# Mutations in a minibinder against a bacterial DUF2007 domain-containing protein

The target is a bacterial DUF2007 domain-containing protein.

Target sequence: MKKLYSAQDPLMIGHLKNVLENQGIDCVIKNTYLASAVGELPPIECWPELWVVDDAEYSGAEEVLEKALAPLESIKKPWKCAQCGEEVEGQFTECWNCGNSRP

Starting binder sequence: SVMYMIIERLRILAEKQPYFREAALRIVDLMEEKLNLLTELPKKDKSEETQEKLNYHFIKLIKTMRYFHRILKRGKMSEKQEERIIENILN

Every structure described here, and every gain, loss or absence of effect, is a computed estimate rather than a measurement.

Step 1. The starting binder serves as the template, the best design so far, and receives R70V in helix 3. Arg70 forms a salt bridge with target Glu89, hydrogen-bonds to the backbone of target Glu87 and lies against target Trp96. The mutation is computed to be unfavorable and is dropped. No reliable complex is obtained, but a short, uncharged valine presumably cannot replace arginine's polar contacts with this acidic patch.

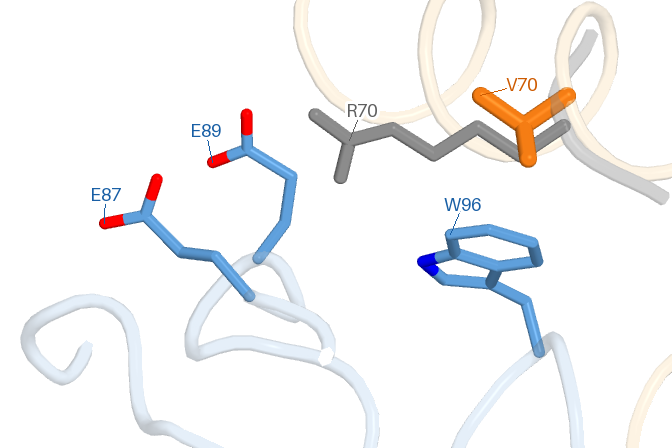
R70V with target Glu87, Glu89 and Trp96; in the close-ups, the old side chain is gray, the new one orange and target residues blue. Throughout, dashed lines are the polar contacts of just the one model drawn; the text counts only contacts that most of the models share.

Step 2. R74A shortens a helix 3 arginine that rests on target Trp96 and Asn97 and hydrogen-bonds to the latter's side chain and backbone. The variant scores level with the template and is not kept. Ala74 only grazes these residues, which suggests that the arginine's hydrogen bonds bring little net benefit.

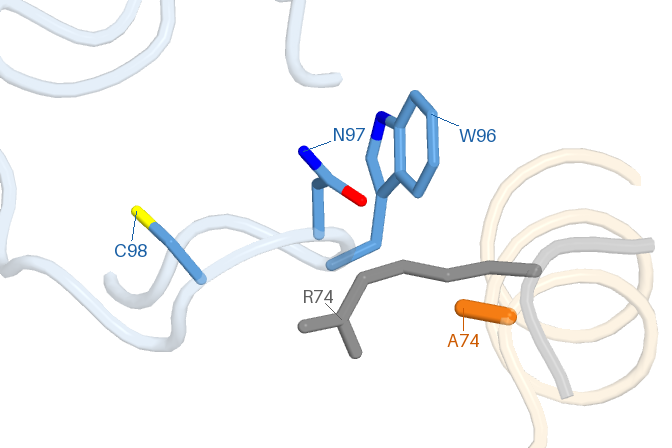
R74A with target Trp96, Asn97 and Cys98.

Step 3. N55I and R70W are made together in helix 3. Asn55 hydrogen-bonds to target His15 and to the backbone of target Ala68, against which it also packs; Arg70 engages target Glu87, Glu89 and Trp96. The variant is predicted to bind far worse and is discarded. Its placement on the target is too uncertain to assign contacts. Isoleucine's side chain cannot hydrogen-bond and tryptophan cannot form a salt bridge, so both sites may suffer, although their shares cannot be separated.

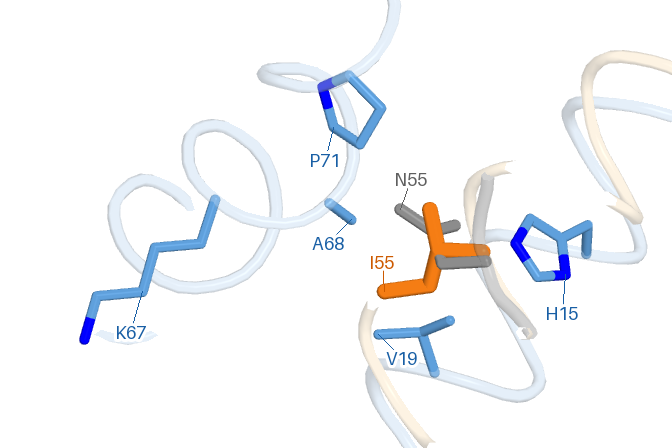
N55I, with the variant laid onto the earlier design's pose, beside target His15, Val19, Lys67, Ala68 and Pro71.

Step 4. Y56S removes a helix 3 ring that contacts target Pro71 and Ile75. The mutation is computed to be neutral, and the template stands. Ser56 makes only marginal contact with target Pro71, while binder Ile59 trades target Ile75 for Pro71. A large side chain at position 56 appears dispensable.

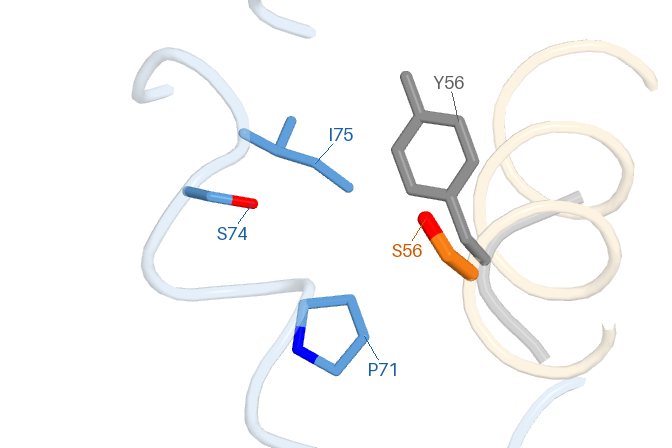
Y56S with target Pro71, Ser74 and Ile75.

Step 5. K63L replaces a helix 3 lysine that lies along target Glu89 and Gln91 and forms a salt bridge with the glutamate. The variant scores above the template and takes its place. Leu63 retains both neighbors and adds target Ile75, and this nonpolar packing probably outweighs the lost charge pair. Binder Ile59 shifts from target Ile75 to Pro71. Binder Arg70 loses its hydrogen bond to the target Glu87 backbone, so that bond seems inessential.

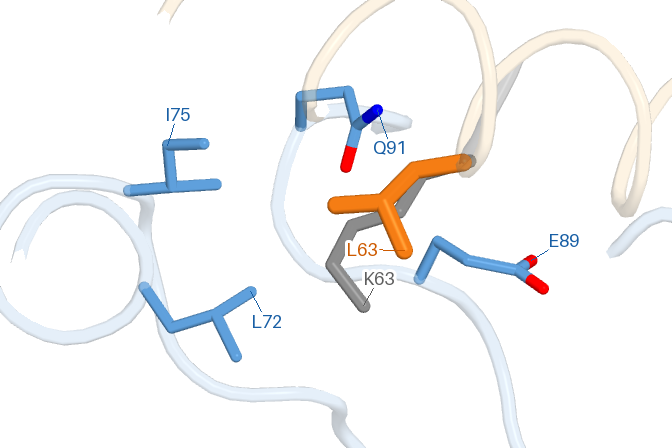
K63L with target Leu72, Ile75, Glu89 and Gln91.

Step 6. R84Y alters helix 4, where Arg84 of the new template leans on target Phe92. The mutation is expected to hurt and is not carried forward. Tyr84 still meets Phe92, while binder Glu48 gains a salt bridge with target Lys67 and binder His69 reaches target Ile44. These contacts do not explain the decline.

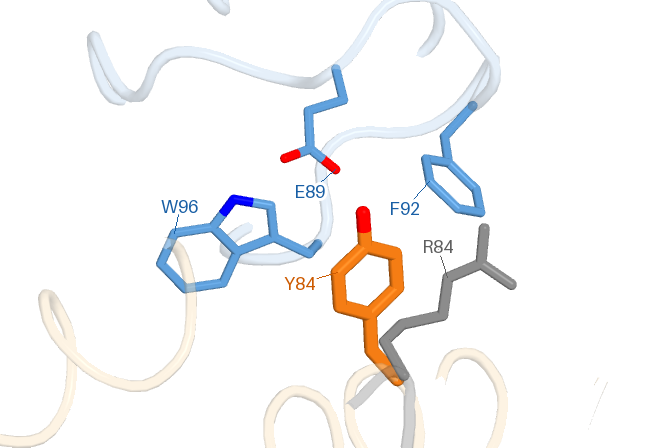
R84Y, with the old binder laid onto the new pose, beside target Glu89, Phe92 and Trp96.

Step 7. I6Y puts an aromatic ring in helix 1, where Ile6 touches target Leu11 and Leu41. The variant is predicted to bind about as well as the template, which is retained. Tyr6 keeps the Leu11 contact but not the one with Leu41, suggesting that the latter matters little.

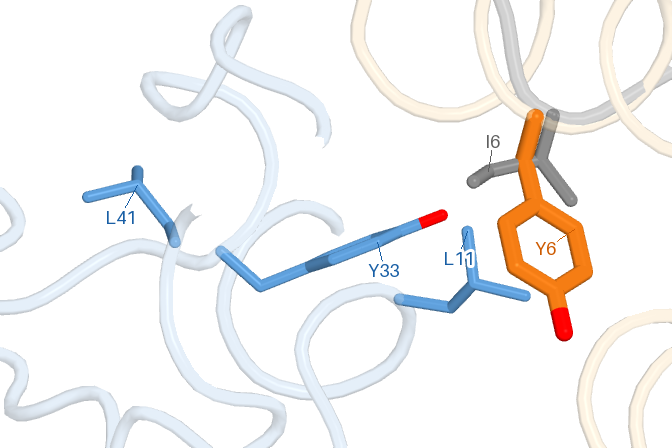
I6Y with target Leu11, Tyr33 and Leu41.

Step 8. Y56L and H69F are combined in helix 3. Tyr56 sits against target Pro71 and Ile75, and His69 against target Leu41. The pair is computed to make no appreciable difference and is set aside. Leu56 preserves the tyrosine's contacts, whereas Phe69 meets target Ile44 and Glu45. Binder Val2, Met5 and Ile6 also pick up target Gly14, Leu41 and Ile44, respectively, so broader contact alone does not ensure a better prediction.

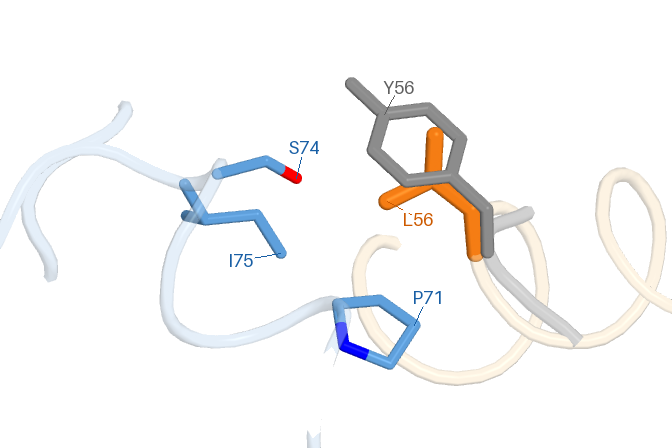
Y56L with target Pro71, Ser74 and Ile75.

Step 9. R84E reverses the charge of the helix 4 arginine that contacts target Phe92. The mutation is computed to be favorable and joins K63L in the template. Glu84 stays against Phe92, reaches target Thr93 and hydrogen-bonds to that residue's backbone and side chain. Binder Glu48 and Glu52 also gain salt bridges with target Lys67. A likely explanation is that a carboxylate readily accepts hydrogen bonds from the threonine, bonds that neither arginine nor tyrosine makes here.

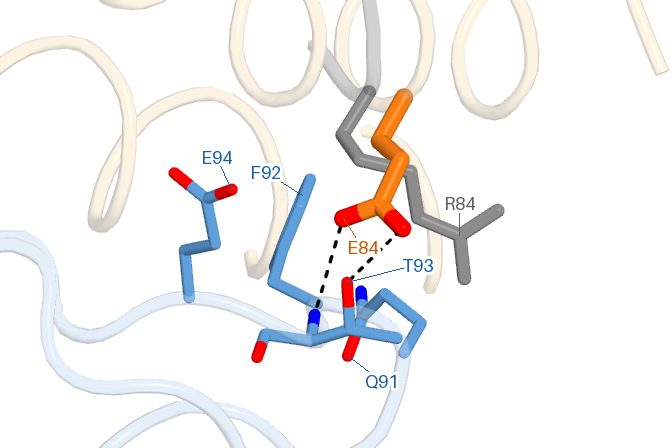
R84E with target Gln91, Phe92, Thr93 and Glu94.

Step 10. V2P changes the beginning of helix 1, where Val2 just brushes target Leu11. It is expected neither to help nor to hurt and is left out. Pro2 makes the same faint contact, and proline is often tolerated in the first turn of a helix.

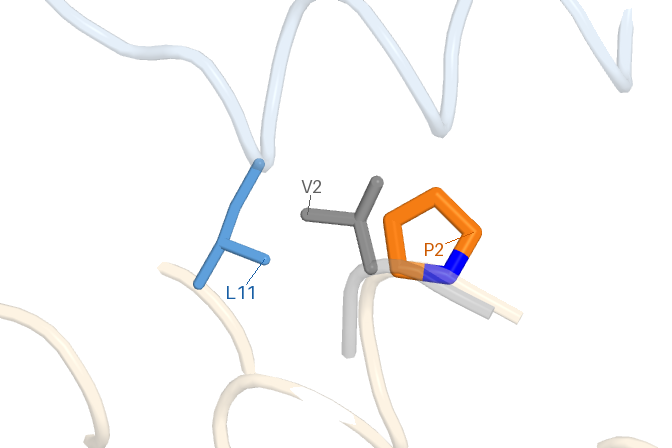
V2P with target Leu11.

Step 11. S78T adds a methyl group to a loop serine that hydrogen-bonds to target Glu94. The variant scores on a par with the template and is not adopted. Thr78 maintains the bond, presumably because either residue can supply the hydroxyl.

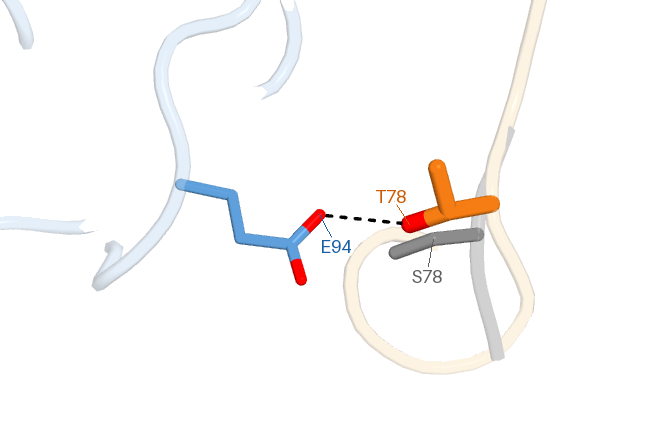
S78T with target Glu94.

Step 12. R9K exchanges basic residues in helix 1, where Arg9 contacts target Gly39 and hydrogen-bonds to its backbone. Predicted binding is essentially unchanged, and the template stays. Lys9 loses these interactions and only skims target Ala37 and Val38, implying that this contact contributes little.

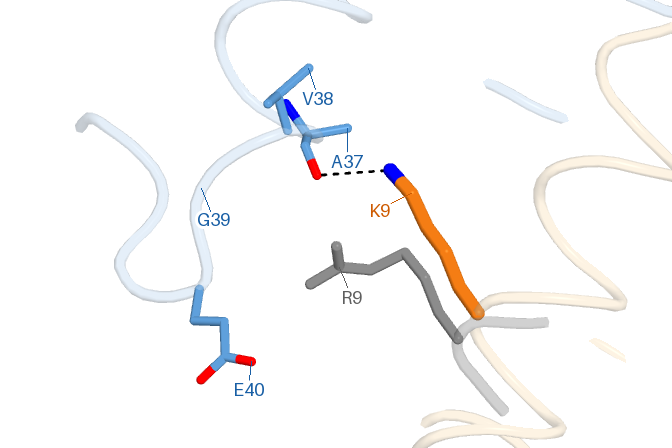
R9K with target Ala37, Val38, Gly39 and Glu40.

Step 13. I62L and H69R both fall in helix 3. Ile62 packs against target Leu11, Met12 and His15, while His69 has no consistent partner in the current template. The variant scores below the template and is dropped. Leu62 keeps Leu11 and Met12 but loses His15, and Arg69 scarcely reaches target Gly39. Binder Val2 settles against target Leu11, and binder Glu52 loses its salt bridge with target Lys67. Leucine's different branching may fit less well, but neither mutation is tested alone.

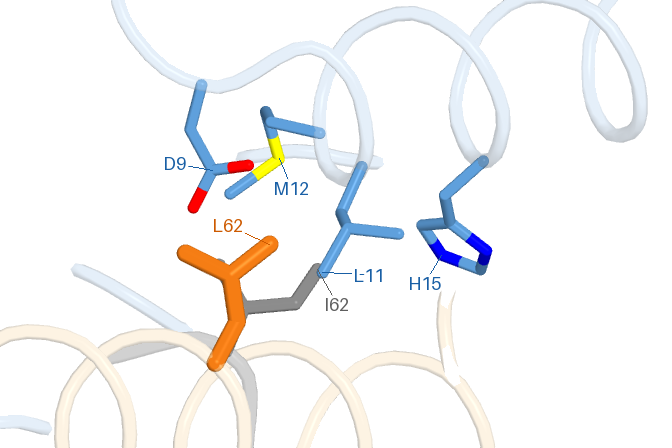
I62L with target Asp9, Leu11, Met12 and His15.

Step 14. S78T in the loop is paired with K80R in helix 4. Ser78 hydrogen-bonds to target Glu94, and Lys80 lies against the same residue. The combination is computed to be neutral and is not kept. Both interactions persist, and Arg80 adds a hydrogen bond to target Thr93. Binder Ile6 and His69 reach target Ile44, and binder Lys73 pairs with target Glu45, but the salt bridges from binder Glu48 and Glu52 to target Lys67 disappear. The gains and losses may cancel.

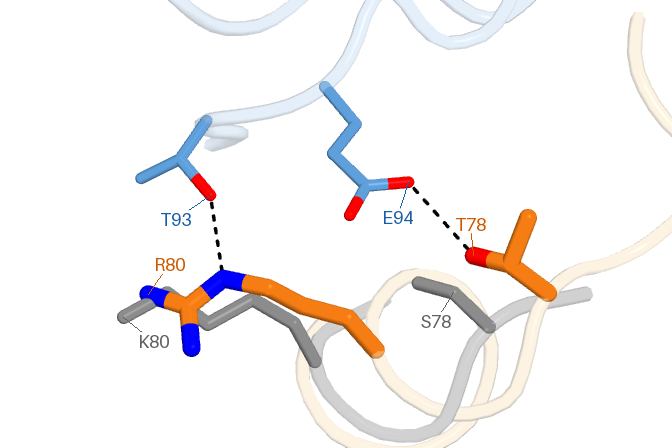
K80R and S78T with target Thr93 and Glu94.

Step 15. I6M in helix 1 is combined with P42D in helix 2. Ile6 contacts target Leu11, and Pro42 has no persistent contact with the target. The variant is predicted to bind better and becomes the template. Met6 remains on Leu11, now joined by binder Val2, while Asp42 lightly touches target Asn18 and Asn22. Flexible methionine may improve packing around Leu11, or removing a proline may ease helix 2; the benefit cannot be assigned to either mutation.

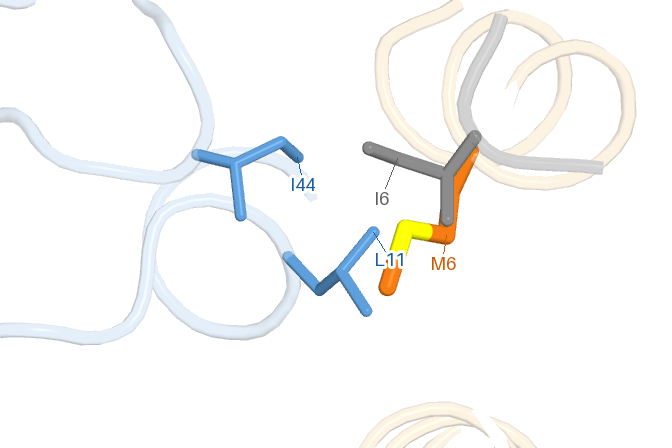
I6M with target Leu11 and Ile44.

Step 16. M3F enlarges a helix 1 residue that, in this template, hardly contacts target Leu11. The variant scores about the same, so Met3 is retained. Phe3 packs against target Leu11 and His15, and binder Lys46 and Gln51 gain hydrogen bonds to target Asn22. Why these additions bring no advantage is not evident from the contacts.

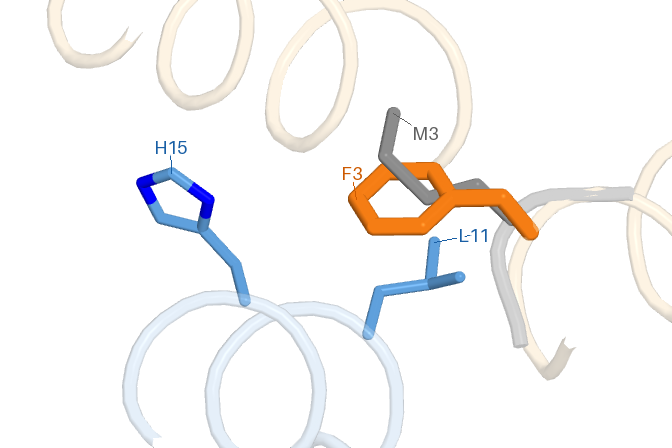
M3F with target Leu11 and His15.

Step 17. E22K reverses a charge in helix 2, where Glu22 makes no stable contact with the target. The mutation is expected to have little effect and is not adopted. Lys22 likewise finds no lasting partner, which probably accounts for the result.

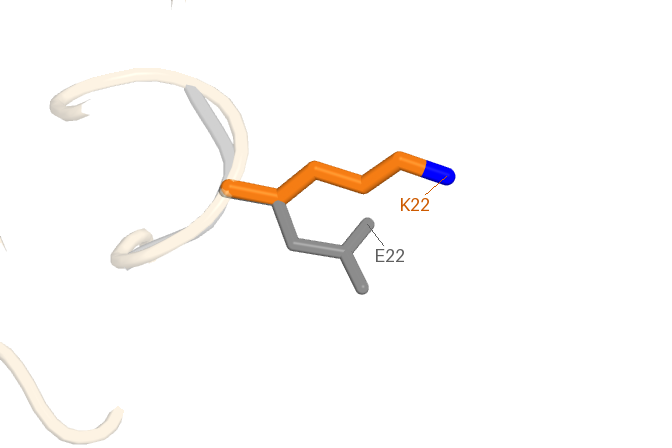
E22K, with no target residue close enough to be drawn.

The best design overall is the template from step 15. It carries I6M, P42D, K63L and R84E, is modelled with a confident interface and is predicted to bind far better than the starting binder.

Final binder sequence: SVMYMMIERLRILAEKQPYFREAALRIVDLMEEKLNLLTELDKKDKSEETQEKLNYHFIKLILTMRYFHRILKRGKMSEKQEEEIIENILN

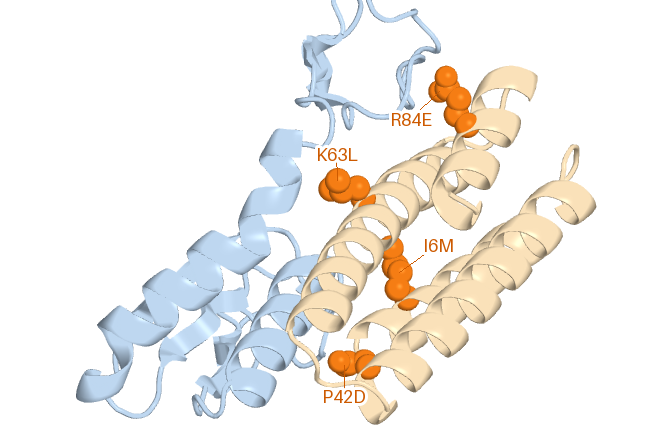
The whole final complex, with the target pale blue, the binder pale orange and the side chains that differ from the start as orange spheres.

The predictions favor a binder whose helix 3 carries most of the interface, with nonpolar residues in the middle and polar ones on either side. Binder Phe58, Ile59 and Ile62 cover target Leu11, Met12, His15, Pro71 and Leu72, and leucine is preferred to lysine at position 63, within reach of target Ile75. On one side, binder Asn55 hydrogen-bonds to target His15 and Ala68. On the other, binder Arg66 and Arg70 offer positive charge to target Glu89, and binder Tyr67 lies against target Val88, Phe92 and Trp96. Of these positions, only 63 and 70 are tested by single mutations.

Beyond helix 3, the predictions favor glutamate at position 84 as a hydrogen-bond acceptor for target Thr93, and binder Met6 and Asp42 as a pair. Serine and threonine serve equally at position 78, and positions 2, 3, 9, 22, 56 and 74 tolerate the substitutions tried. The changes to avoid, as computed, are valine at position 70, tyrosine at position 84, I62L with H69R and, above all, the joint replacement of Asn55 and Arg70 by isoleucine and tryptophan.